# Designing a minibinder against the leucine-responsive regulatory protein

Target, the leucine-responsive regulatory protein of Pseudomonadota: MTDYKLDNIDWKILDILHSDASTSNLELSEKVFLSPSPCSRRVKNLENLGYISRRVTLIDPRKAGLPVTVFVQVTMHHQVKKDLDHFAQRVLEWPQVMECYLMTGDFDYLIRVVTPDLFAYQEFLDQLTQVSGVDHVKSSFSLKPICYKTELPLGHLL

Starting binder, 74 residues: SELQEVFELVLELFNKLKNYAKENGVPFYKFKDPEIYELGKEITYALSDEDPEKAKKLYKELKKAYERFLKRKQ

In silico complex, binder last:
């Protein structure tokens, strides 16, 4: 049985890798004061335990022709499980939906939508408003991103 | 805000374009009138520049382009 409790070296490895995943095993091992073999074993264990879920490359959406970002507030007629489950399943089918959250407060879902133009956004909006159970939708255009971070604030663990 | 109002007006106009295409049996991909499409792009940039006067001016041009588009389809 593996011990699920991470030590300080494990957290330091995660901190280094989620800031720069291109860090070589040799460089990583040097930074955490391990030889390459035990360092590689710790990384593999972090992957097997699910602390490292994915490795991705981030693309600048403006250079990819996706300058339109809209935050969408969705209100459902009723908070019935059937309608909530259906909505969640439909959302997973839309590649233009980057994030979707079930919210507390005055509306039910907050969605971040990315499209190449406002015409494509209106097309998406039409599909969204036709989902069973949707009462109304408020679209707010994102004027500019101030920040977008994938790095977690791990200072309390280090 | 004035920027949010322009954004909403553009969405409303594009909804009218989509409804027009549906009523006339025109495939959606043929509905990208070059003038309308280009003005939509310019408005996106004006919104991102936080320039409400430019955004309003461009919306007026978009509305005129929409009216010209409708006349060509009669």

The site on the target combined a helical stretch (L118 to D126, plus Q130), strand residues (V68, V70 and K138 to F141) and nearby loops (P67, D117, L143 and K144). The binder approached it with its first two helices and adjoining loops. All structures and outcomes here were computed, so any statement about binding is a prediction with no measurement behind it.

In each round, substitutions were made in the baseline, the best design so far, and the variant was ranked against it. Substitutions always refer to the binder.

## Round 1

With F7→N and L47→E, the design ranked far worse. Binder F7, in helix 1, had lain against target V70, L118, Y121 and S139 to F141, while L47, in helix 2, touched target F141. The variant had no reliable placement, plausibly because polar side chains suited this largely hydrophobic patch poorly.

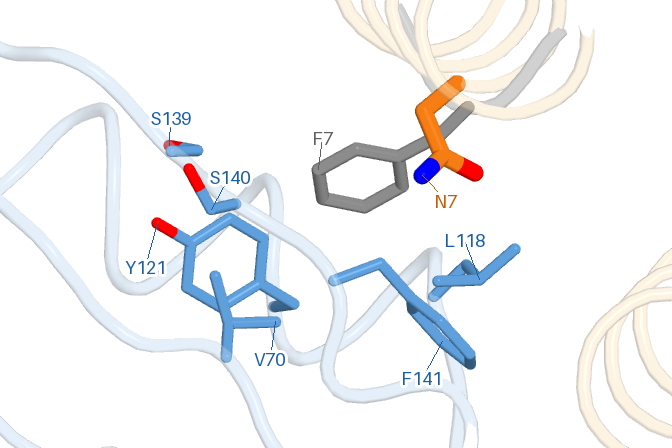
F7→N overlaid on the earlier pose near target V70, L118, Y121 and F141, with the old side chain gray, the new one orange and target residues blue. Dashes in these pictures mark polar contacts in a single prediction; the discussion ignores those that don't recur across predictions.

## Round 2

F7→W, V10→A and K18→R together ranked far worse, and the model could not settle on a complex. Tryptophan may have been too bulky for the space F7 filled, while alanine offered less surface to target L118 than V10 had. Arginine kept the charge with which K18 had paired with target D126.

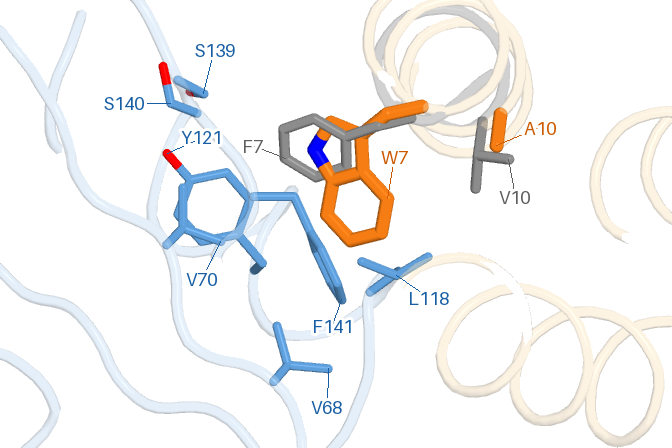
F7→W and V10→A overlaid on the earlier pose near target V70, L118, Y121 and F141.

## Round 3

K18→R, F28→Y and L47→M left the ranking about level, and the baseline stayed. Binder R18 moved the salt bridge from target D126 to E123 and hydrogen-bonded to Q122. In the loop, Y28 kept target F119 but lost E123, while M47 reached target L118 as well as F141. These conservative changes seemed to rearrange contacts without net benefit.

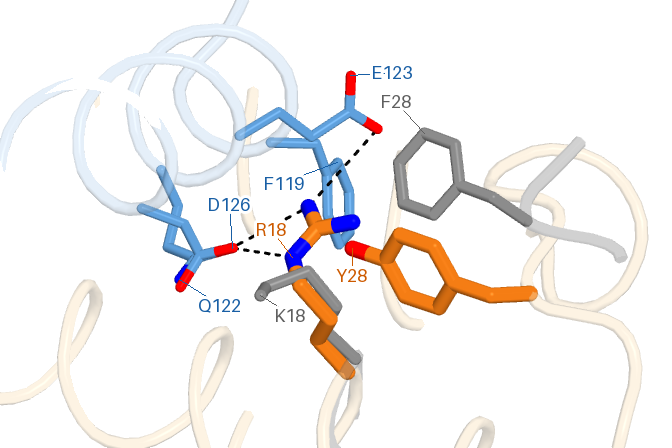
K18→R and F28→Y beside target F119, Q122, E123 and D126.

## Round 4

The combination of K32→R, T44→I and K60→E ranked better and became the baseline. Binder K32 had made no lasting contact, but R32 reached from the loop to form a salt bridge with target D117 and rest on F119. In helix 2, T44 had touched only target F141, whereas the more hydrophobic I44 also met V68 and L118. E60, in helix 3, stayed off the interface.

The new charge pair and broader nonpolar contact were both plausible contributors, although binder F7 lost target L118 and Y121, and V10 lost L118.

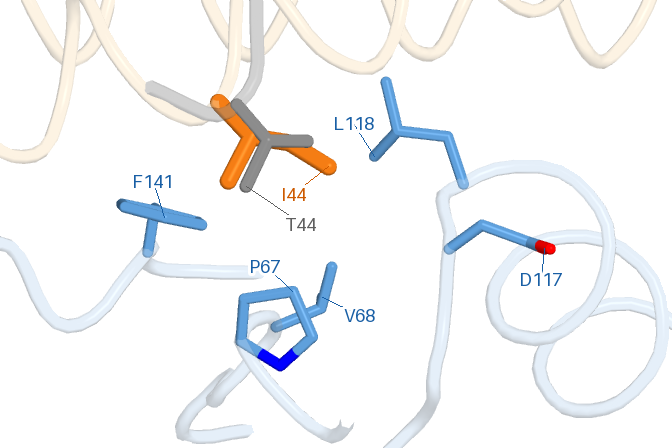
T44→I among target P67, V68, L118 and F141.

## Round 5

A variant carrying F7→V, F14→L and Y29→R ranked far worse. Binder V7 retained only target F141, giving up V70, S139 and S140, and L14 no longer reached target F119. Position 29 just grazed target E123 either way. Shrinking two aromatic rings in helix 1 probably left the interface underfilled.

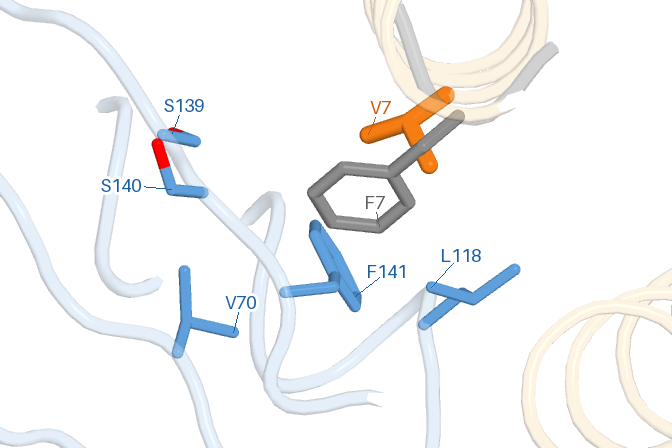
F7→V beside target V70, S139, S140 and F141.

## Round 6

K18→R with S48→K ranked better, and both were carried forward. Binder R18 kept the salt bridge to target D126. In helix 2, S48 had only brushed target F141 and L143, but K48 lay along P67 and F141 and hydrogen-bonded to the P67 backbone. Lysine can pack with its carbon chain while its tip donates a hydrogen bond, making it the likelier contributor, though it was not tested alone.

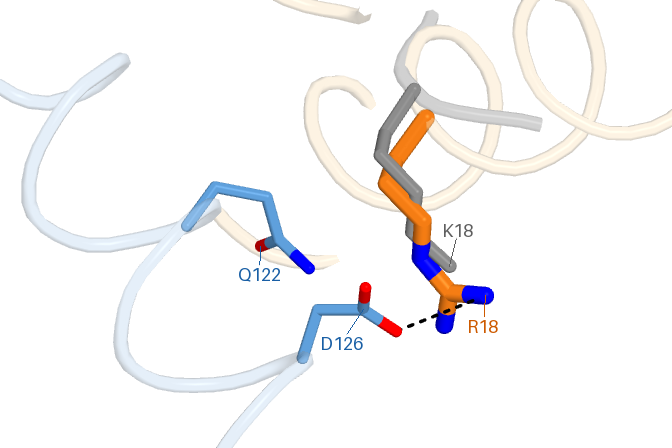
K18→R facing target Q122 and D126.

## Round 7

The ranking hardly moved after F14→Y and N15→Q, so neither was kept. Binder Y14 met target L118, F119 and Q122 just as phenylalanine had, with no evident use for its hydroxyl. The longer Q15 settled against target Q122, which N15 had been only skimming, but binder I44 lost target F141.

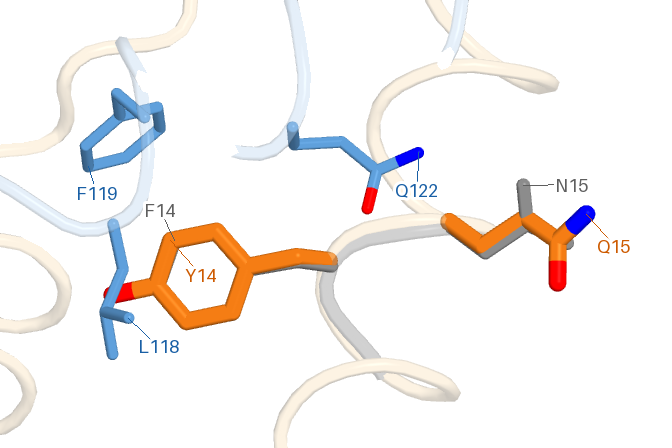
F14→Y and N15→Q beside target L118, F119 and Q122.

## Round 8

L3→E, F31→R and Y37→D gave a design that ranked far worse. Binder E3 still touched target L143, and R31 made fuller contact with target F119 than F31 had. However, Y37 in helix 2 had covered target D117 and F119, and D37 held neither. Removing the ring and placing an acid near D117 may have been costly, as may a charge against the hydrophobic L143.

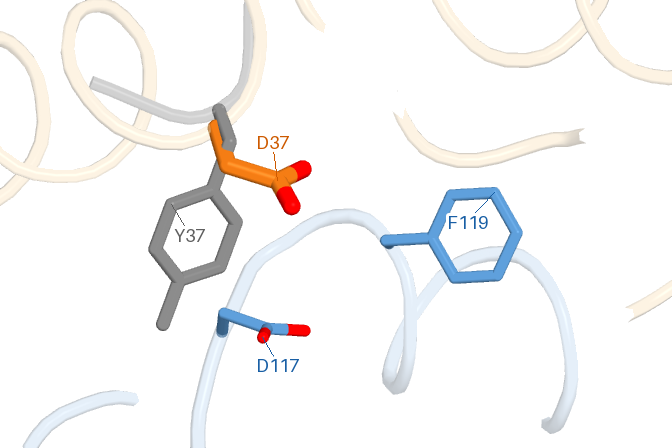
Y37→D near target D117 and F119.

## Round 9

Making F7→K, R32→F and I36→T ranked the design far worse, with no dependable pose. The substitutions put a charge where binder F7 had met the target strands, removed R32's means of pairing with target D117, and replaced I36, a contact for target F119, with something smaller and more polar. Any of these could have contributed.

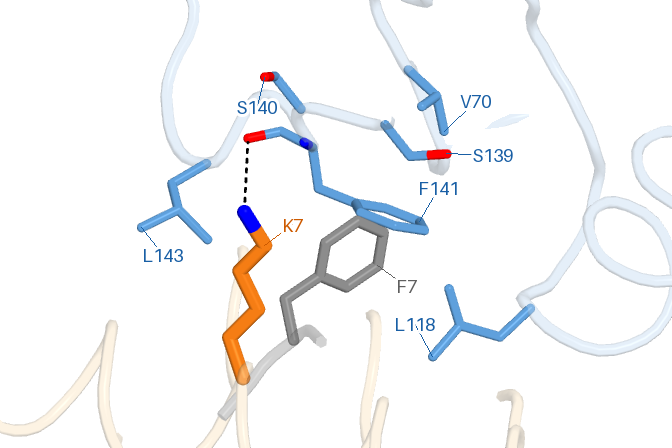
F7→K near target V70, L118, F141 and L143.

## Round 10

F7→I, F28→Y and R32→D ranked far worse, and the binder could not be placed with confidence. Isoleucine was hydrophobic but lacked F7's flat ring, and D32 put a negative charge where arginine had paired with target D117. These were likelier causes than Y28, which had appeared in the level result of round 3.

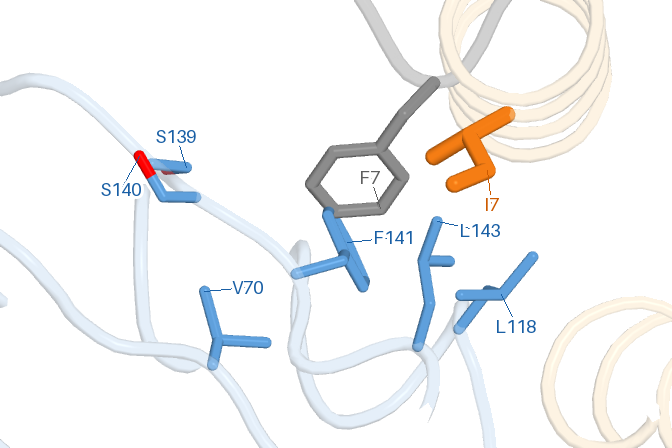
F7→I near target V70, L118, F141 and L143.

## Round 11

After N15→Q and F31→M the design ranked better, and it took over as the baseline. Binder Q15, one methylene longer than asparagine, hydrogen-bonded to target Q122, while loop position 31 remained at the fringe of target F119. The hydrogen bond was the visible gain, but Q15 had brought no advance alongside Y14 in round 7, so its share was uncertain.

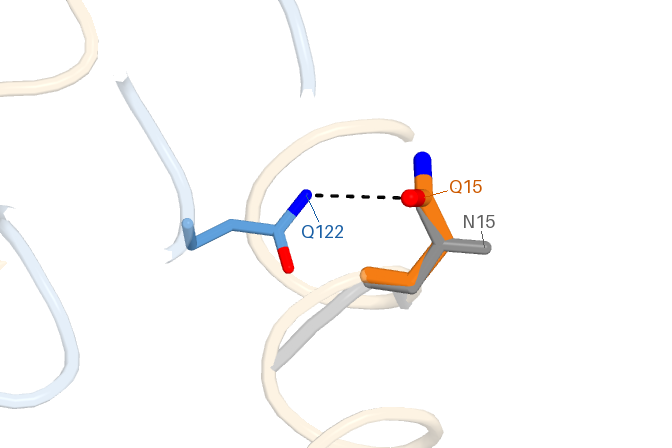
N15→Q beside target Q122.

## Round 12

The pair L17→Q and R18→Q, both in helix 1, ranked worse. Binder L17 had rested on target F119, and Q17 made no lasting contact. Q18 still touched target Q122 and D126 and added a hydrogen bond to Q122, but could not form the salt bridge. That neutral bond apparently did not make up for the lost charge pair and hydrophobic contact.

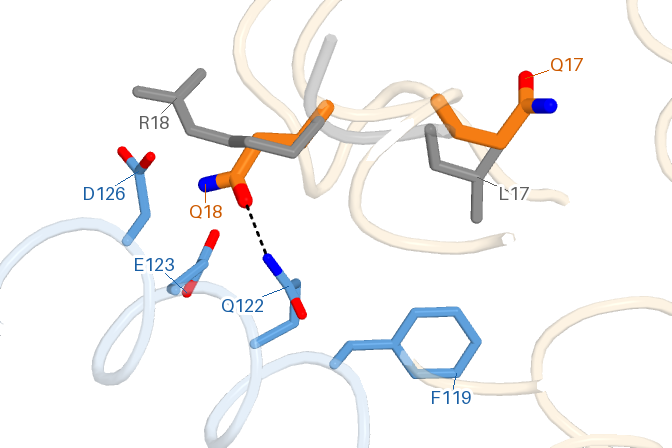
L17→Q and R18→Q near target F119, Q122 and D126.

## Round 13

With F14→W, R32→A and K48→R in place, the variant ranked far worse and yielded no convincing complex. Tryptophan may have crowded binder F14's place against target L118, F119 and Q122. Alanine could not pair with target D117, and arginine changed the tip that had bonded to the target P67 backbone. Their separate effects could not be told apart.

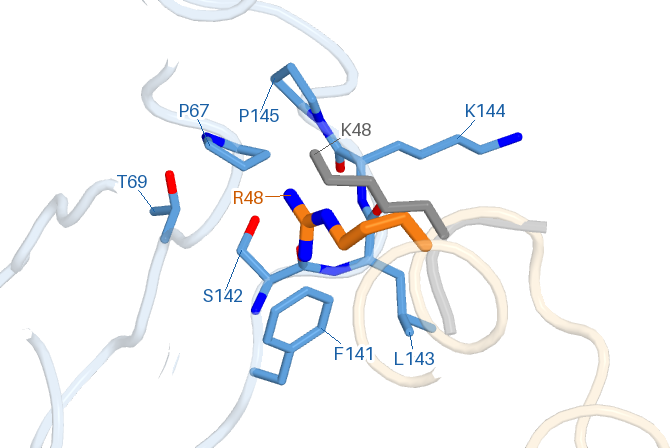
K48→R overlaid on the earlier pose near target P67, F141, S142 and L143.

## Round 14

Q4→L plus K48→R ranked far worse. Binder L4 touched target L143 but could not make Q4's hydrogen bond to the S139 backbone. R48 bonded to the backbone of target P67, S142 and L143, yet no longer lay against P67 and F141. The pose shifted, taking binder F7 off target V70, S139 and S140 and onto L143. The extra hydrogen bonds seemingly did not compensate for the displacement of helix 1.

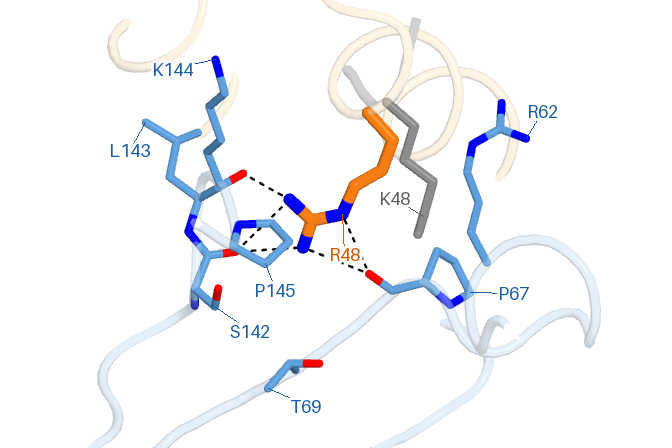
K48→R near target P67, S142 and L143, with the old binder overlaid on the new pose.

## Round 15

F7→L and L11→M, though both stayed hydrophobic, ranked far worse. Binder L7 met target F141 and L143 but not V70, S139 or S140, and M11 traded target Y121 for L118 and F141. The hydrogen bonds from binder Q4 and Q15 also vanished, suggesting that helix 1 needed particular shapes here to stay seated.

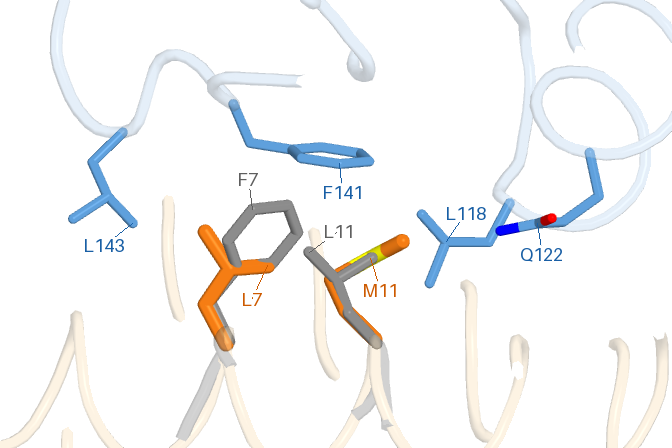
F7→L and L11→M near target L118, F141 and L143, with the old binder overlaid on the new pose.

## Round 16

Introducing R32→Y and L47→Y produced a design that ranked far worse. Binder Y32 stayed on target F119 but lost the D117 salt bridge. Y47 touched target L143 as well as F141, while its binder neighbours K48 and E50 lost F141 and L143 respectively. The missing charge pair and crowding by the larger ring were both possible causes.

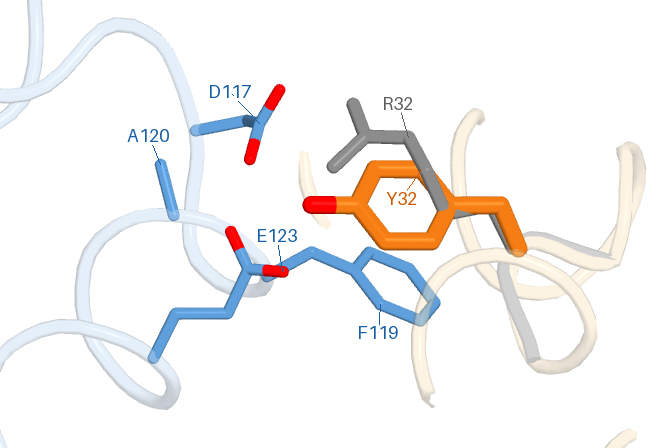
R32→Y beside target D117, F119 and E123.

## Round 17

Q4→T, F7→I and L11→Y ranked far worse as a set. Binder Y11 extended from target Y121 to L125, S139 and F141, hydrogen-bonding to S139. However, the shorter T4 lost the bond to the target S139 backbone, and I7 held only target F141 and L143. As in round 15, a gain of contacts at position 11 came with the loss of F7's seat on the strands, which probably mattered more.

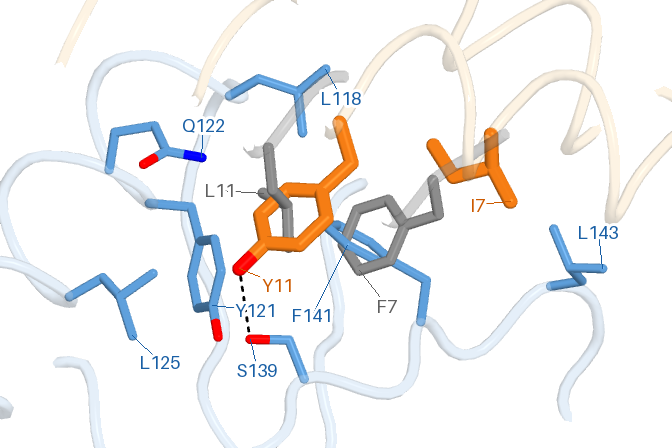
L11→Y and F7→I among target Y121, L125, S139, F141 and L143.

## Round 18

For F7→R and F28→T, the ranking was far worse and no trustworthy pose emerged. Arginine brought a charge to the uncharged patch around target V70 and F141, and threonine removed the loop ring that had covered target F119 and Q122. Both plausibly undermined the packing.

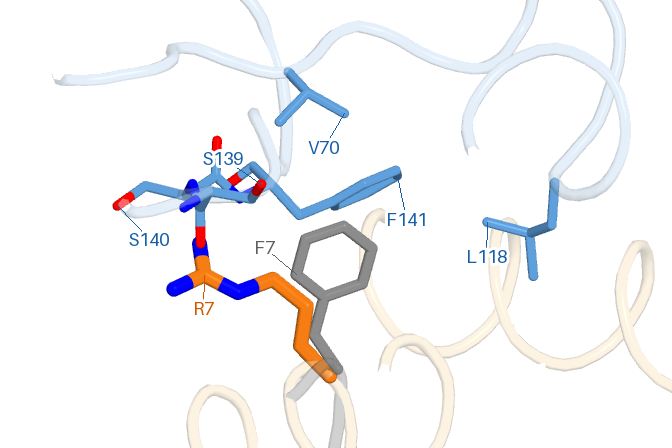
F7→R overlaid on the earlier pose near target V70, S139, S140 and F141.

## Round 19

Q15→N and L47→M ranked about even with the baseline, which was retained. Binder N15 gave up the hydrogen bond to target Q122, while M47 added target L143 to its F141 contact. Either the effects offset each other or both were small.

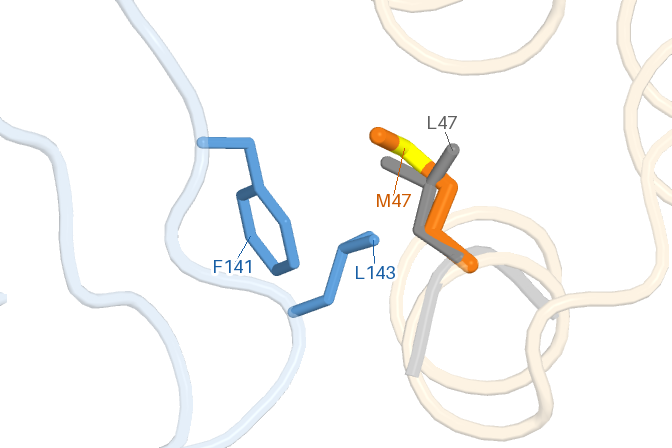
L47→M beside target F141 and L143.

## The best design

The design from round 11 was the best overall and ranked far better than the start, with a confidently predicted interface. It carried N15→Q, K18→R, F31→M, K32→R, T44→I, S48→K and K60→E.

Final binder: SELQEVFELVLELFQKLRNYAKENGVPFYKMRDPEIYELGKEIIYALKDEDPEKAKKLYEELKKAYERFLKRKQ

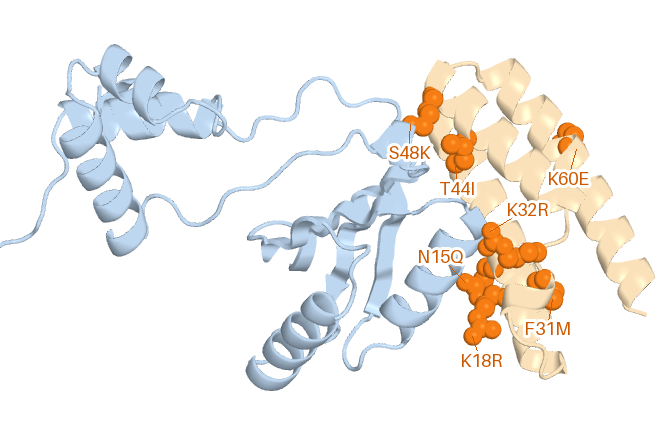
The whole final complex, with the target pale blue, the binder pale orange and side chains that differ from the start as orange spheres.

## What the predictions favor

The predictions favored phenylalanine at binder position 7, against target V70 and S139 to F141. Every variant replacing it ranked far worse, whether the new residue was polar, charged, aliphatic or larger, although it was never changed alone. Beside it, the best design kept binder Q4 bonded to the target S139 backbone and L11 on target Y121.

Around target L118 and F119, the favored surface was hydrophobic and aromatic, built from binder F14, L17, F28, I36 and Y37. Tyrosine appeared tolerable at 14 and 28. Along helix 2, isoleucine at 44 and leucine or methionine at 47 suited target F141, and lysine at 48 reached the target P67 backbone.

Complementary charges bordered this core: binder R32 with target D117, binder R18 and K22 with target D126, and binder E50 with target K144. Glutamine at binder position 15 could bond to target Q122, though the evidence for its benefit was mixed.

The changes to avoid, judging from these combined substitutions, were replacing F7, putting small or polar residues in the hydrophobic core, and removing the positive charge at 18 or 32. Tryptophan at 14, tyrosine at 47 and arginine at 48 appeared only in variants that ranked far worse. The predictions favored adding contacts around the edge while keeping helix 1 seated on the target strands.